Side-chain replacements in a minibinder against an Fe-S metabolism associated protein

The starting design is a helical minibinder of 79 residues that rests its first two helices on an Fe-S metabolism associated domain-containing protein from a marine metagenome. All complexes are modeled, and the binding outcomes are predicted from them rather than measured.

Target sequence: MDMARESTGLKENEQTEQNKIYGCTSQAWVVAKLAKDGTYQFRTDSDALIVKGLLNVLERIFNGHSSTEIRSVNGKTVLDSIGLDGSISNQRTNGFASAIQKIQQIAV

Starting design: LSELIIRIIIALIILLFEELDSSDDEDDAEELLKILDRAIKFLEKNAKGSPSRKRIKKLKRKFRGEKRKFKRFKKRLRQ

Predicted complex (target, then binder):
């Protein structure tokens, strides 16, 4: 009965410490595949609905881009646009910033 | 400002509007509105000439509507 709901994100063997996004209180993960044409495909998940939605936005935006394009994103510009310049009390935006950093680290 | 970054911010704004519609906590809604205001203002200043300019204007109009809705919500809680 629950298989369809549990299969919408990452599998349990993909929810590893290596794939984990640190910097938020919710658990969140990202995995990547490099396609033959040099572009990345990301899949994300989280145990918090709001964080899962934010990650799905990021994967849709970054998917189909090369390492150079992904790494050209200025993380400070994104943080400044949403007022996340070091505020710890804003967990939704901290998770967003941490996810961008992780995606860029994966896309070497 | 790169178009990729503009697209990221627009998508975040749309997601945050969805989270705002589902919120029943006054403090959460107020925080979401502050983030939305900052993000839309940043785009208005920094995305001049972008193909996304029409979308940004539409998002600002939606934000003004949500802000009015929140003010009515706050007024009911004080009674």
């Amino acid at each position: 009965m629950d298989m369809a709901r549990e299969s919408t994100g990452l599998k349990e063997n993909e929810q590893t410490e290596q794939n984990k996004i640190y910097g938020c209180t919710s658990q969140a993960w990202v995995v990547a595949k490099l396609a033959k044409d040099g572009t990345y495909q990301f899949r994300t998940d989280s145990d918090a609905l709001i964080v899962k939605g934010l990650l799905n936005v990021l994967e849709r935006i970054f998917n189909g881009h090369s390492s150079t394009e992904i790494r050209s994103v200025n993380g400070k510009t994104v943080l400044d646009s949403i007022g996340l310049d070091g505020s710890i009390s804003n967990q939704r935006t901290n998770g967003f910033a941490s996810a961008i950093q992780k995606i860029q680290q994966i896309a070497v | 400002l790169s178009e990729l970054i503009i697209r990221i911010i627009i998508a975040l704004i749309i997601l945050l509007f969805e989270e705002l519609d589902s919120s029943d906590d006054e403090d959460d809604a107020e925080e979401l509105l502050k983030i939305l205001d900052r993000a839309i203002k940043f785009l208005e200043k920094n995305a001049k000439g972008s193909p996304s300019r029409k979308r940004i204007k539409k998002l600002k109009r939606k934000f003004r509507g949500e802000k009015r809705k929140f003010k009515r919500f706050k007024k009911r809680l004080r009674q």

On binder helix 1, L4, I5, I8 and L12 cover a mostly hydrophobic surface formed by target I61, F62, H65, V73, I82 and F96. On helix 2, I35, R38, A39 and F42 lie against the target segment from S81 to G83. This design is the initial running best.

The first replacement is A11->Q, at a helix 1 alanine that only grazes target V57 and I61. Predicted affinity decreases. The binder cannot be placed reliably, perhaps because a longer, polar side chain fits poorly beside these aliphatic residues.

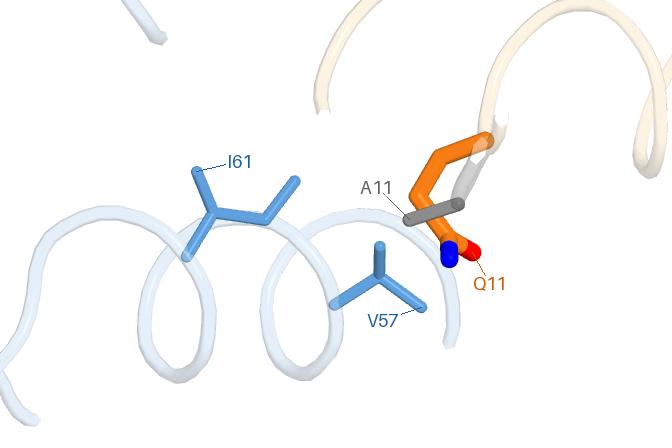
Binder A11->Q near target V57 and I61, with the old side chain gray, the new one orange and target residues blue. Dashes in these pictures mark polar contacts in a single prediction; the text follows the consensus of the predictions, so the two can differ.

The next design combines R7->F and I8->M on helix 1. Binder R7 brushes target I61 and H65, while I8 sits among target I61, F62, V73 and F96. The pair is computed to be unfavorable. No dependable binding mode emerges, and the effects of the two replacements cannot be separated.

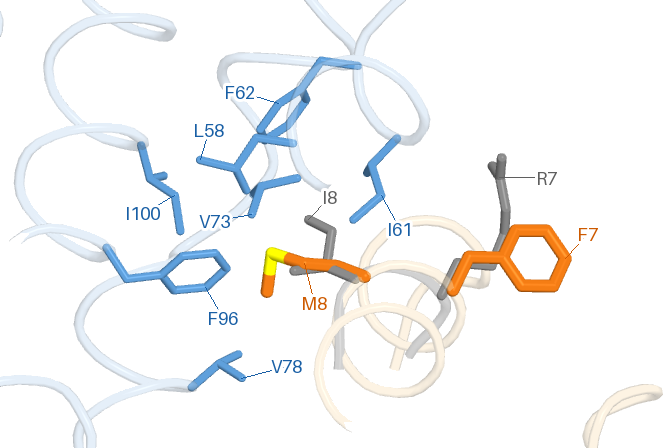
Binder R7->F and I8->M, with target residues including I61, F62, V73 and F96.

R72->A shortens a helix 3 residue that has no persistent contact with the target. Predicted binding is essentially unchanged, and the replacement is not kept. Alanine makes no lasting contact either, as expected away from the interface.

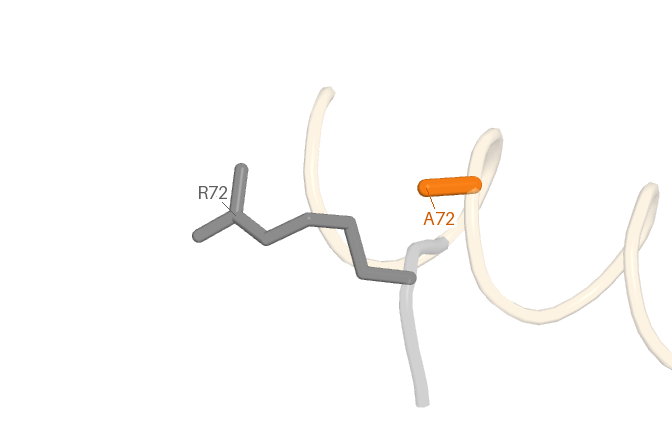
Binder R72->A, with no target residue near enough to be drawn.

I5->A and I35->S together trim two isoleucines, one against target V73 and the other against target I82. Predicted affinity stays about level, so the starting design remains the running best. Binder A5 only skims target V73 and V78, and S35 has no regular partner, suggesting that neither isoleucine is essential.

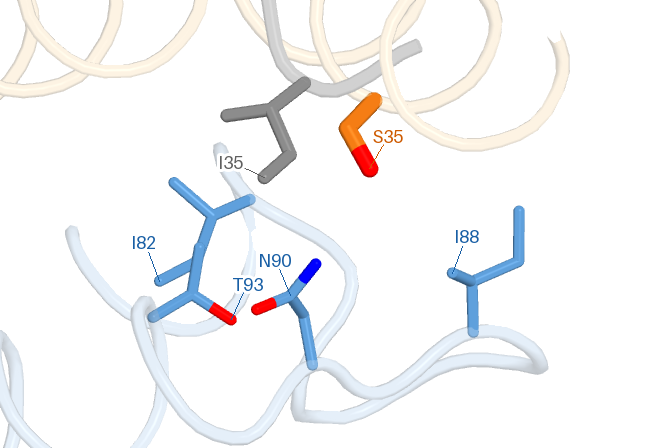
Binder I35->S with target I82, I88, N90 and T93.

I35->S is then paired with I9->R on helix 1. Binder I35 contacts target I82, whereas I9 scarcely reaches target S81. Predicted binding is improved, and this design becomes the running best. R9 lies against target V78 and hydrogen-bonds to target S81, while S35 meets target L84. Binder L4 also gains target E69, and binder F42 leaves S81. Arginine plausibly suits this spot by offering both a nonpolar stem and a polar tip, although the gain belongs to the pair.

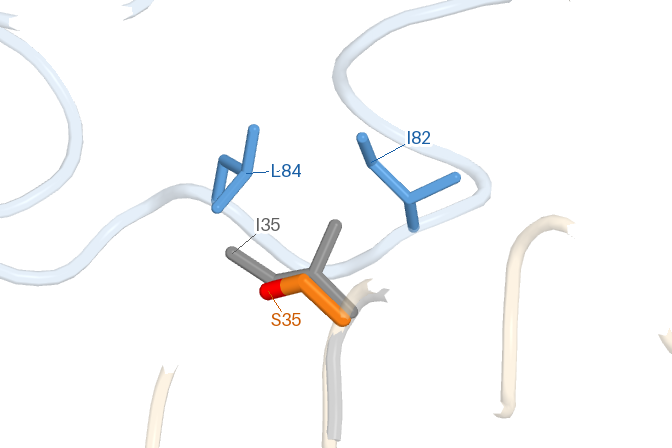
Binder I35->S beside target I82 and L84, with the old binder superimposed on the new pose.

R9->I and R38->S replace two arginines: R9, which engages target V78 and S81, and R38 on helix 2, which contacts target I82 and hydrogen-bonds to its backbone. The result is a predicted loss. I9 keeps the V78 contact without the hydrogen bond, while S38 stays against I82 and bonds to the backbone of S81. Losing either arginine's hydrogen bond could contribute.

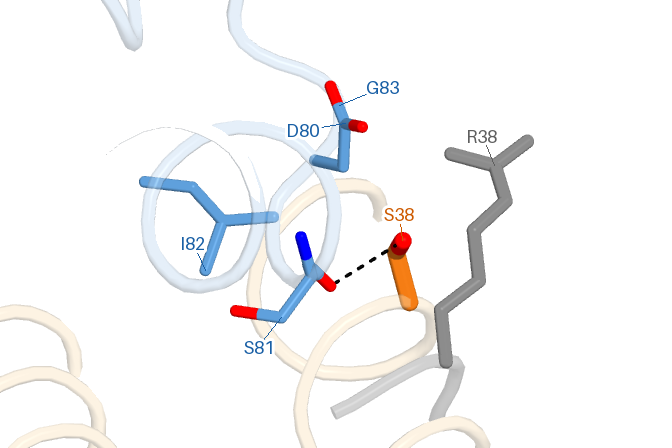
Binder R38->S with target D80, S81, I82 and G83.

Another design joins R9->I, at the contact with target V78 and S81, to L16->F, at a helix 1 leucine that lightly touches target I82, L84 and T93. Predicted binding is reduced. I9 contacts target V78 and I82, and F16 rests on L84 and T93. Binder L12 and A39 lose I82, and binder R38 moves its hydrogen bond to the backbone of target G83. Both designs that restore I9 fare worse, which supports a role for R9 without isolating it.

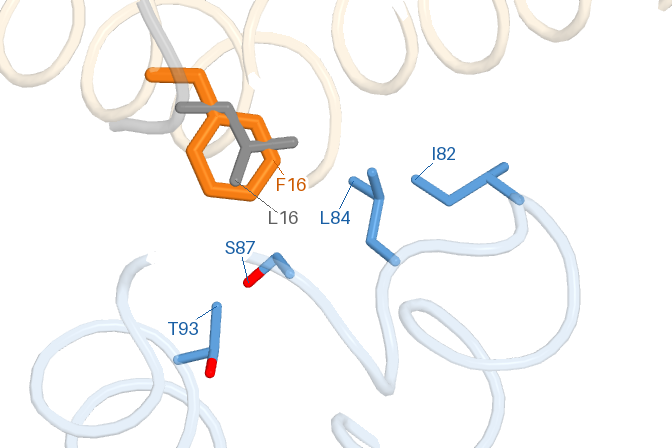
Binder L16->F with target I82, L84, S87 and T93.

L15->Y alters a helix 1 leucine that leans on target F96. Predicted affinity increases, and Y15 joins R9 and S35 in the running best. The tyrosine reaches target I50, L54 and R92 and hydrogen-bonds to the R92 backbone. Its broad ring and added polar contact probably outweigh the loss of the bond between binder R38 and target I82.

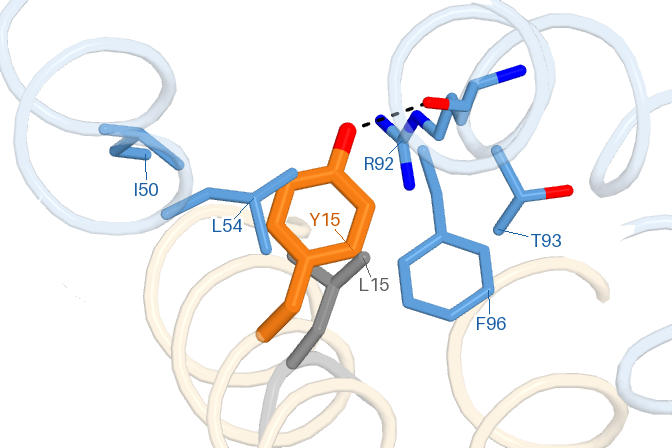
Binder L15->Y with target I50, L54, R92, T93 and F96.

On this background, L16->F and R38->S change residues that contact target L84 and I82, respectively. A large predicted loss follows, and the binder has no well-defined position on the target. Crowding by the phenyl ring is one possibility, but this design alone cannot assign the cause.

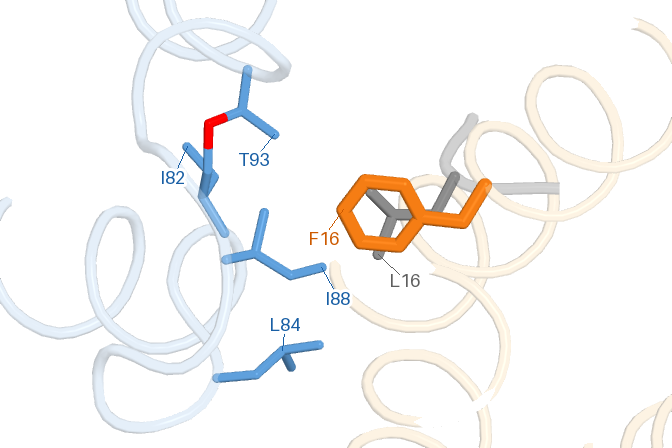
Binder L16->F with target I82, L84, I88 and T93.

L16->F is next combined with I8->L, changing both the contact with target L84 and the one with target I61, F62, V73 and F96. The combination is computed to be strongly unfavorable. L8 trades target F96 for V78, F16 shifts to target I82 and T93, and binder R9 loses its hold on target V78 and S81. New contacts from binder L12 and S35 apparently do not compensate.

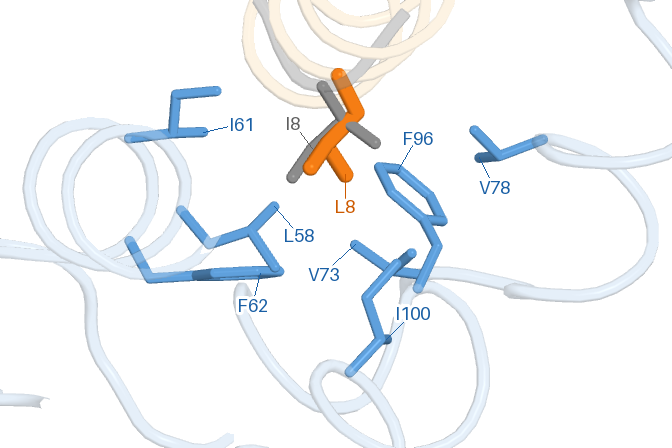
Binder I8->L, with target residues including I61, F62, V73, V78 and F96.

L4->Y puts an aromatic ring where leucine is surrounded by target I61, F62, H65, E69 and V73. Predicted affinity decreases sharply. No convincing bound arrangement is found, and the site may be too confined for tyrosine.

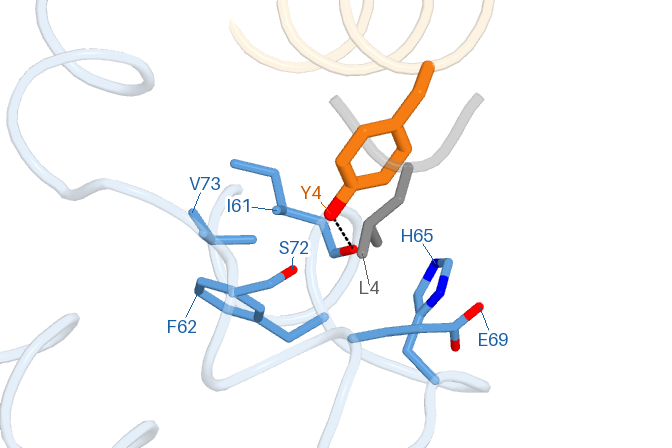
Binder L4->Y with target I61, F62, H65, E69, S72 and V73.

Y15->E substitutes an acid for the ring that contacts target I50, L54 and R92. Predicted binding is greatly reduced, and the placement of the binder becomes uncertain. Despite the nearby arginine, a carboxylate is probably a poor match for the hydrophobic surface of I50 and L54.

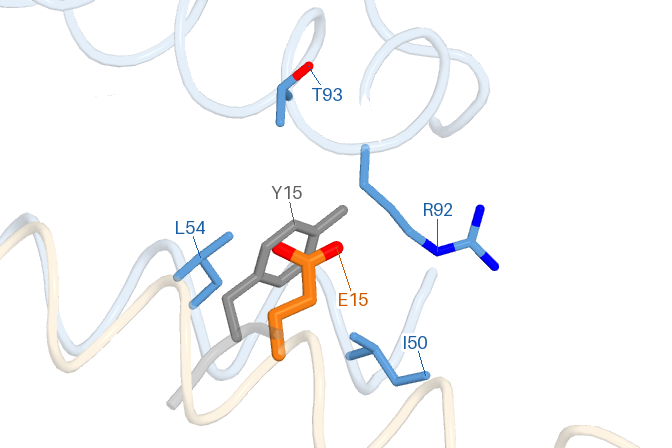
Binder Y15->E with target I50, L54, R92 and T93.

R38->S is now made alone, at the contact with target I82. There is no appreciable predicted change, and the running best keeps R38. Serine still touches I82, so the long side chain seems dispensable. The earlier large loss with L16->F therefore points to the phenylalanine, by itself or in combination.

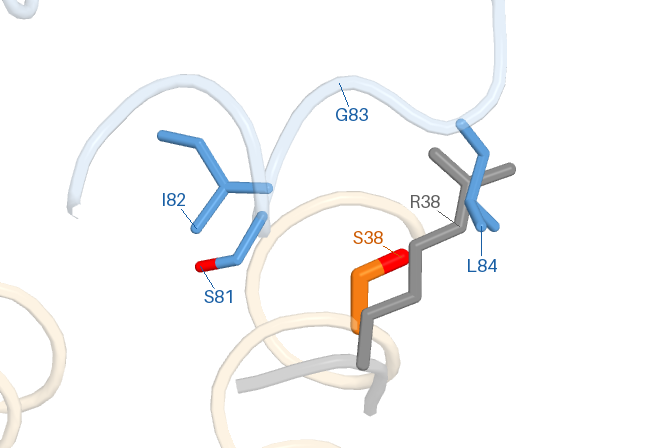
Binder R38->S with target S81, I82, G83 and L84.

I8->L alone moves the branch point of the side chain nestled among target I61, F62, V73 and F96. The predicted loss is large. Leucine keeps the other partners but misses F96, and binder I5 comes away from target V73. Since the two isomers are similarly hydrophobic, shape is the likely cause.

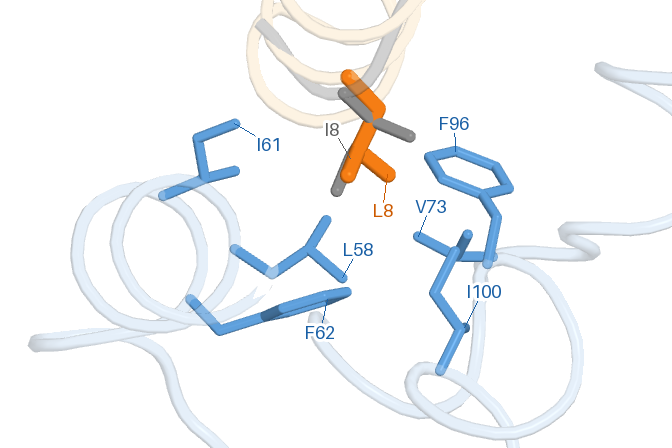
Binder I8->L with target L58, I61, F62, V73, F96 and I100.

I8->Y places a larger side chain in the same cluster of target I61, F62, V73 and F96. This is computed to be highly unfavorable, and the model gives no trustworthy complex. Together with the leucine result, it suggests a pocket closely matched to isoleucine.

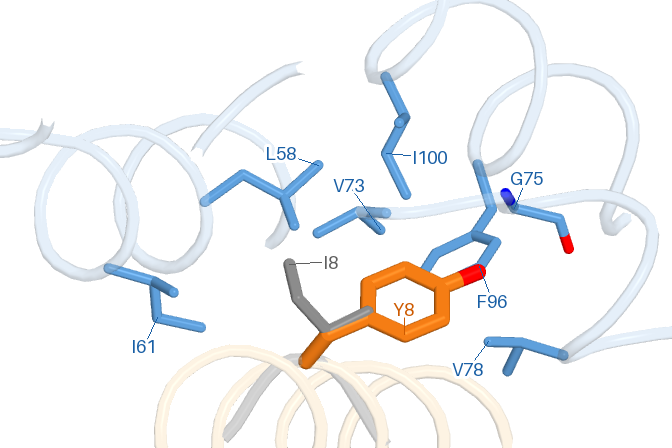
Binder I8->Y superimposed on the earlier design's pose, with target residues including I61, V73, V78 and F96.

E19->D shortens a helix 1 glutamate that lies along target R92 and forms a salt bridge with it. Predicted affinity decreases steeply. Aspartate retains both interactions, but binder D28 on helix 2 loses its own salt bridge to R92. The shorter acid may hold the arginine where D28 cannot reach it.

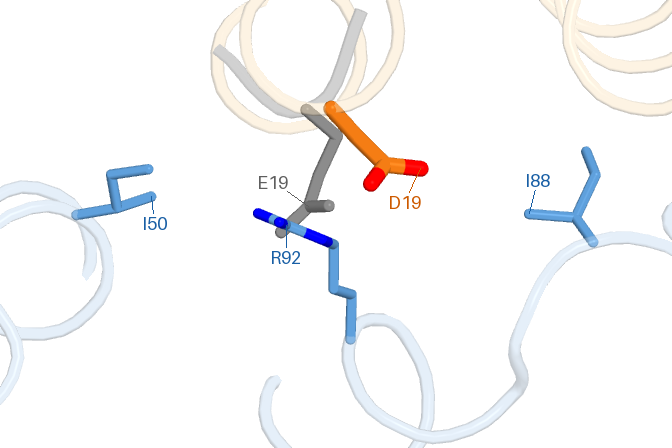
Binder E19->D with target I50, I88 and R92.

E19->M exchanges the same glutamate, paired with target R92, for an uncharged side chain. A predicted gain results, and this design becomes the running best. M19 lies against R92 and hydrogen-bonds to it through the binder backbone. The salt bridge from binder D28 survives, and binder Y15 gains target F96. Taken with aspartate, this suggests that length and packing matter more here than negative charge.

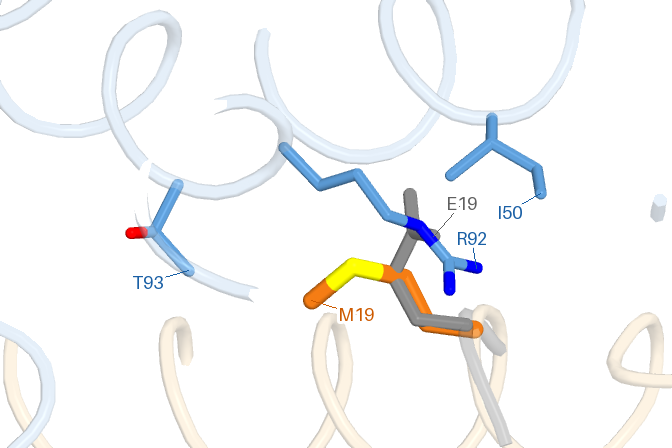
Binder E19->M with target I50, R92 and T93.

The best design overall carries I9->R, L15->Y, E19->M and I35->S. Its predicted binding is greatly improved over the start, and its interface is modeled with confidence.

Final design: LSELIIRIRIALIIYLFEMLDSSDDEDDAEELLKSLDRAIKFLEKNAKGSPSRKRIKKLKRKFRGEKRKFKRFKKRLRQ

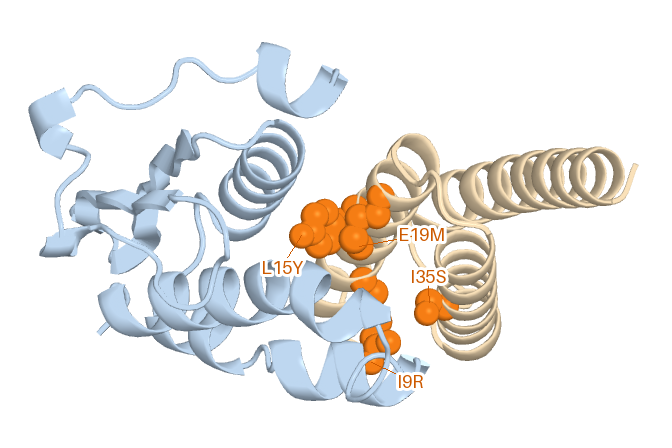
The whole final complex, with the target pale blue, the binder pale orange and side chains that differ from the start as orange spheres.

For this target, the predictions favor a closely fitted hydrophobic face on binder helix 1. Leucine at position 4 and isoleucine at 8 suit the surface around target F62 and V73, with binder L12, never varied, alongside. Tyrosine at 15 spans target I50, L54, R92 and F96, while methionine at 19 and aspartate at 28 share target R92. Arginine at 9 and serine at 35 are favored as a pair, near target S81 and L84, and binder positions 5, 38 and 72 appear to tolerate smaller residues.

The predictions argue against tyrosine at binder position 4, leucine or tyrosine at 8, glutamine at 11, glutamate at 15 and aspartate at 19. Phenylalanine at 16 is probably also best avoided, although it appears only alongside other replacements.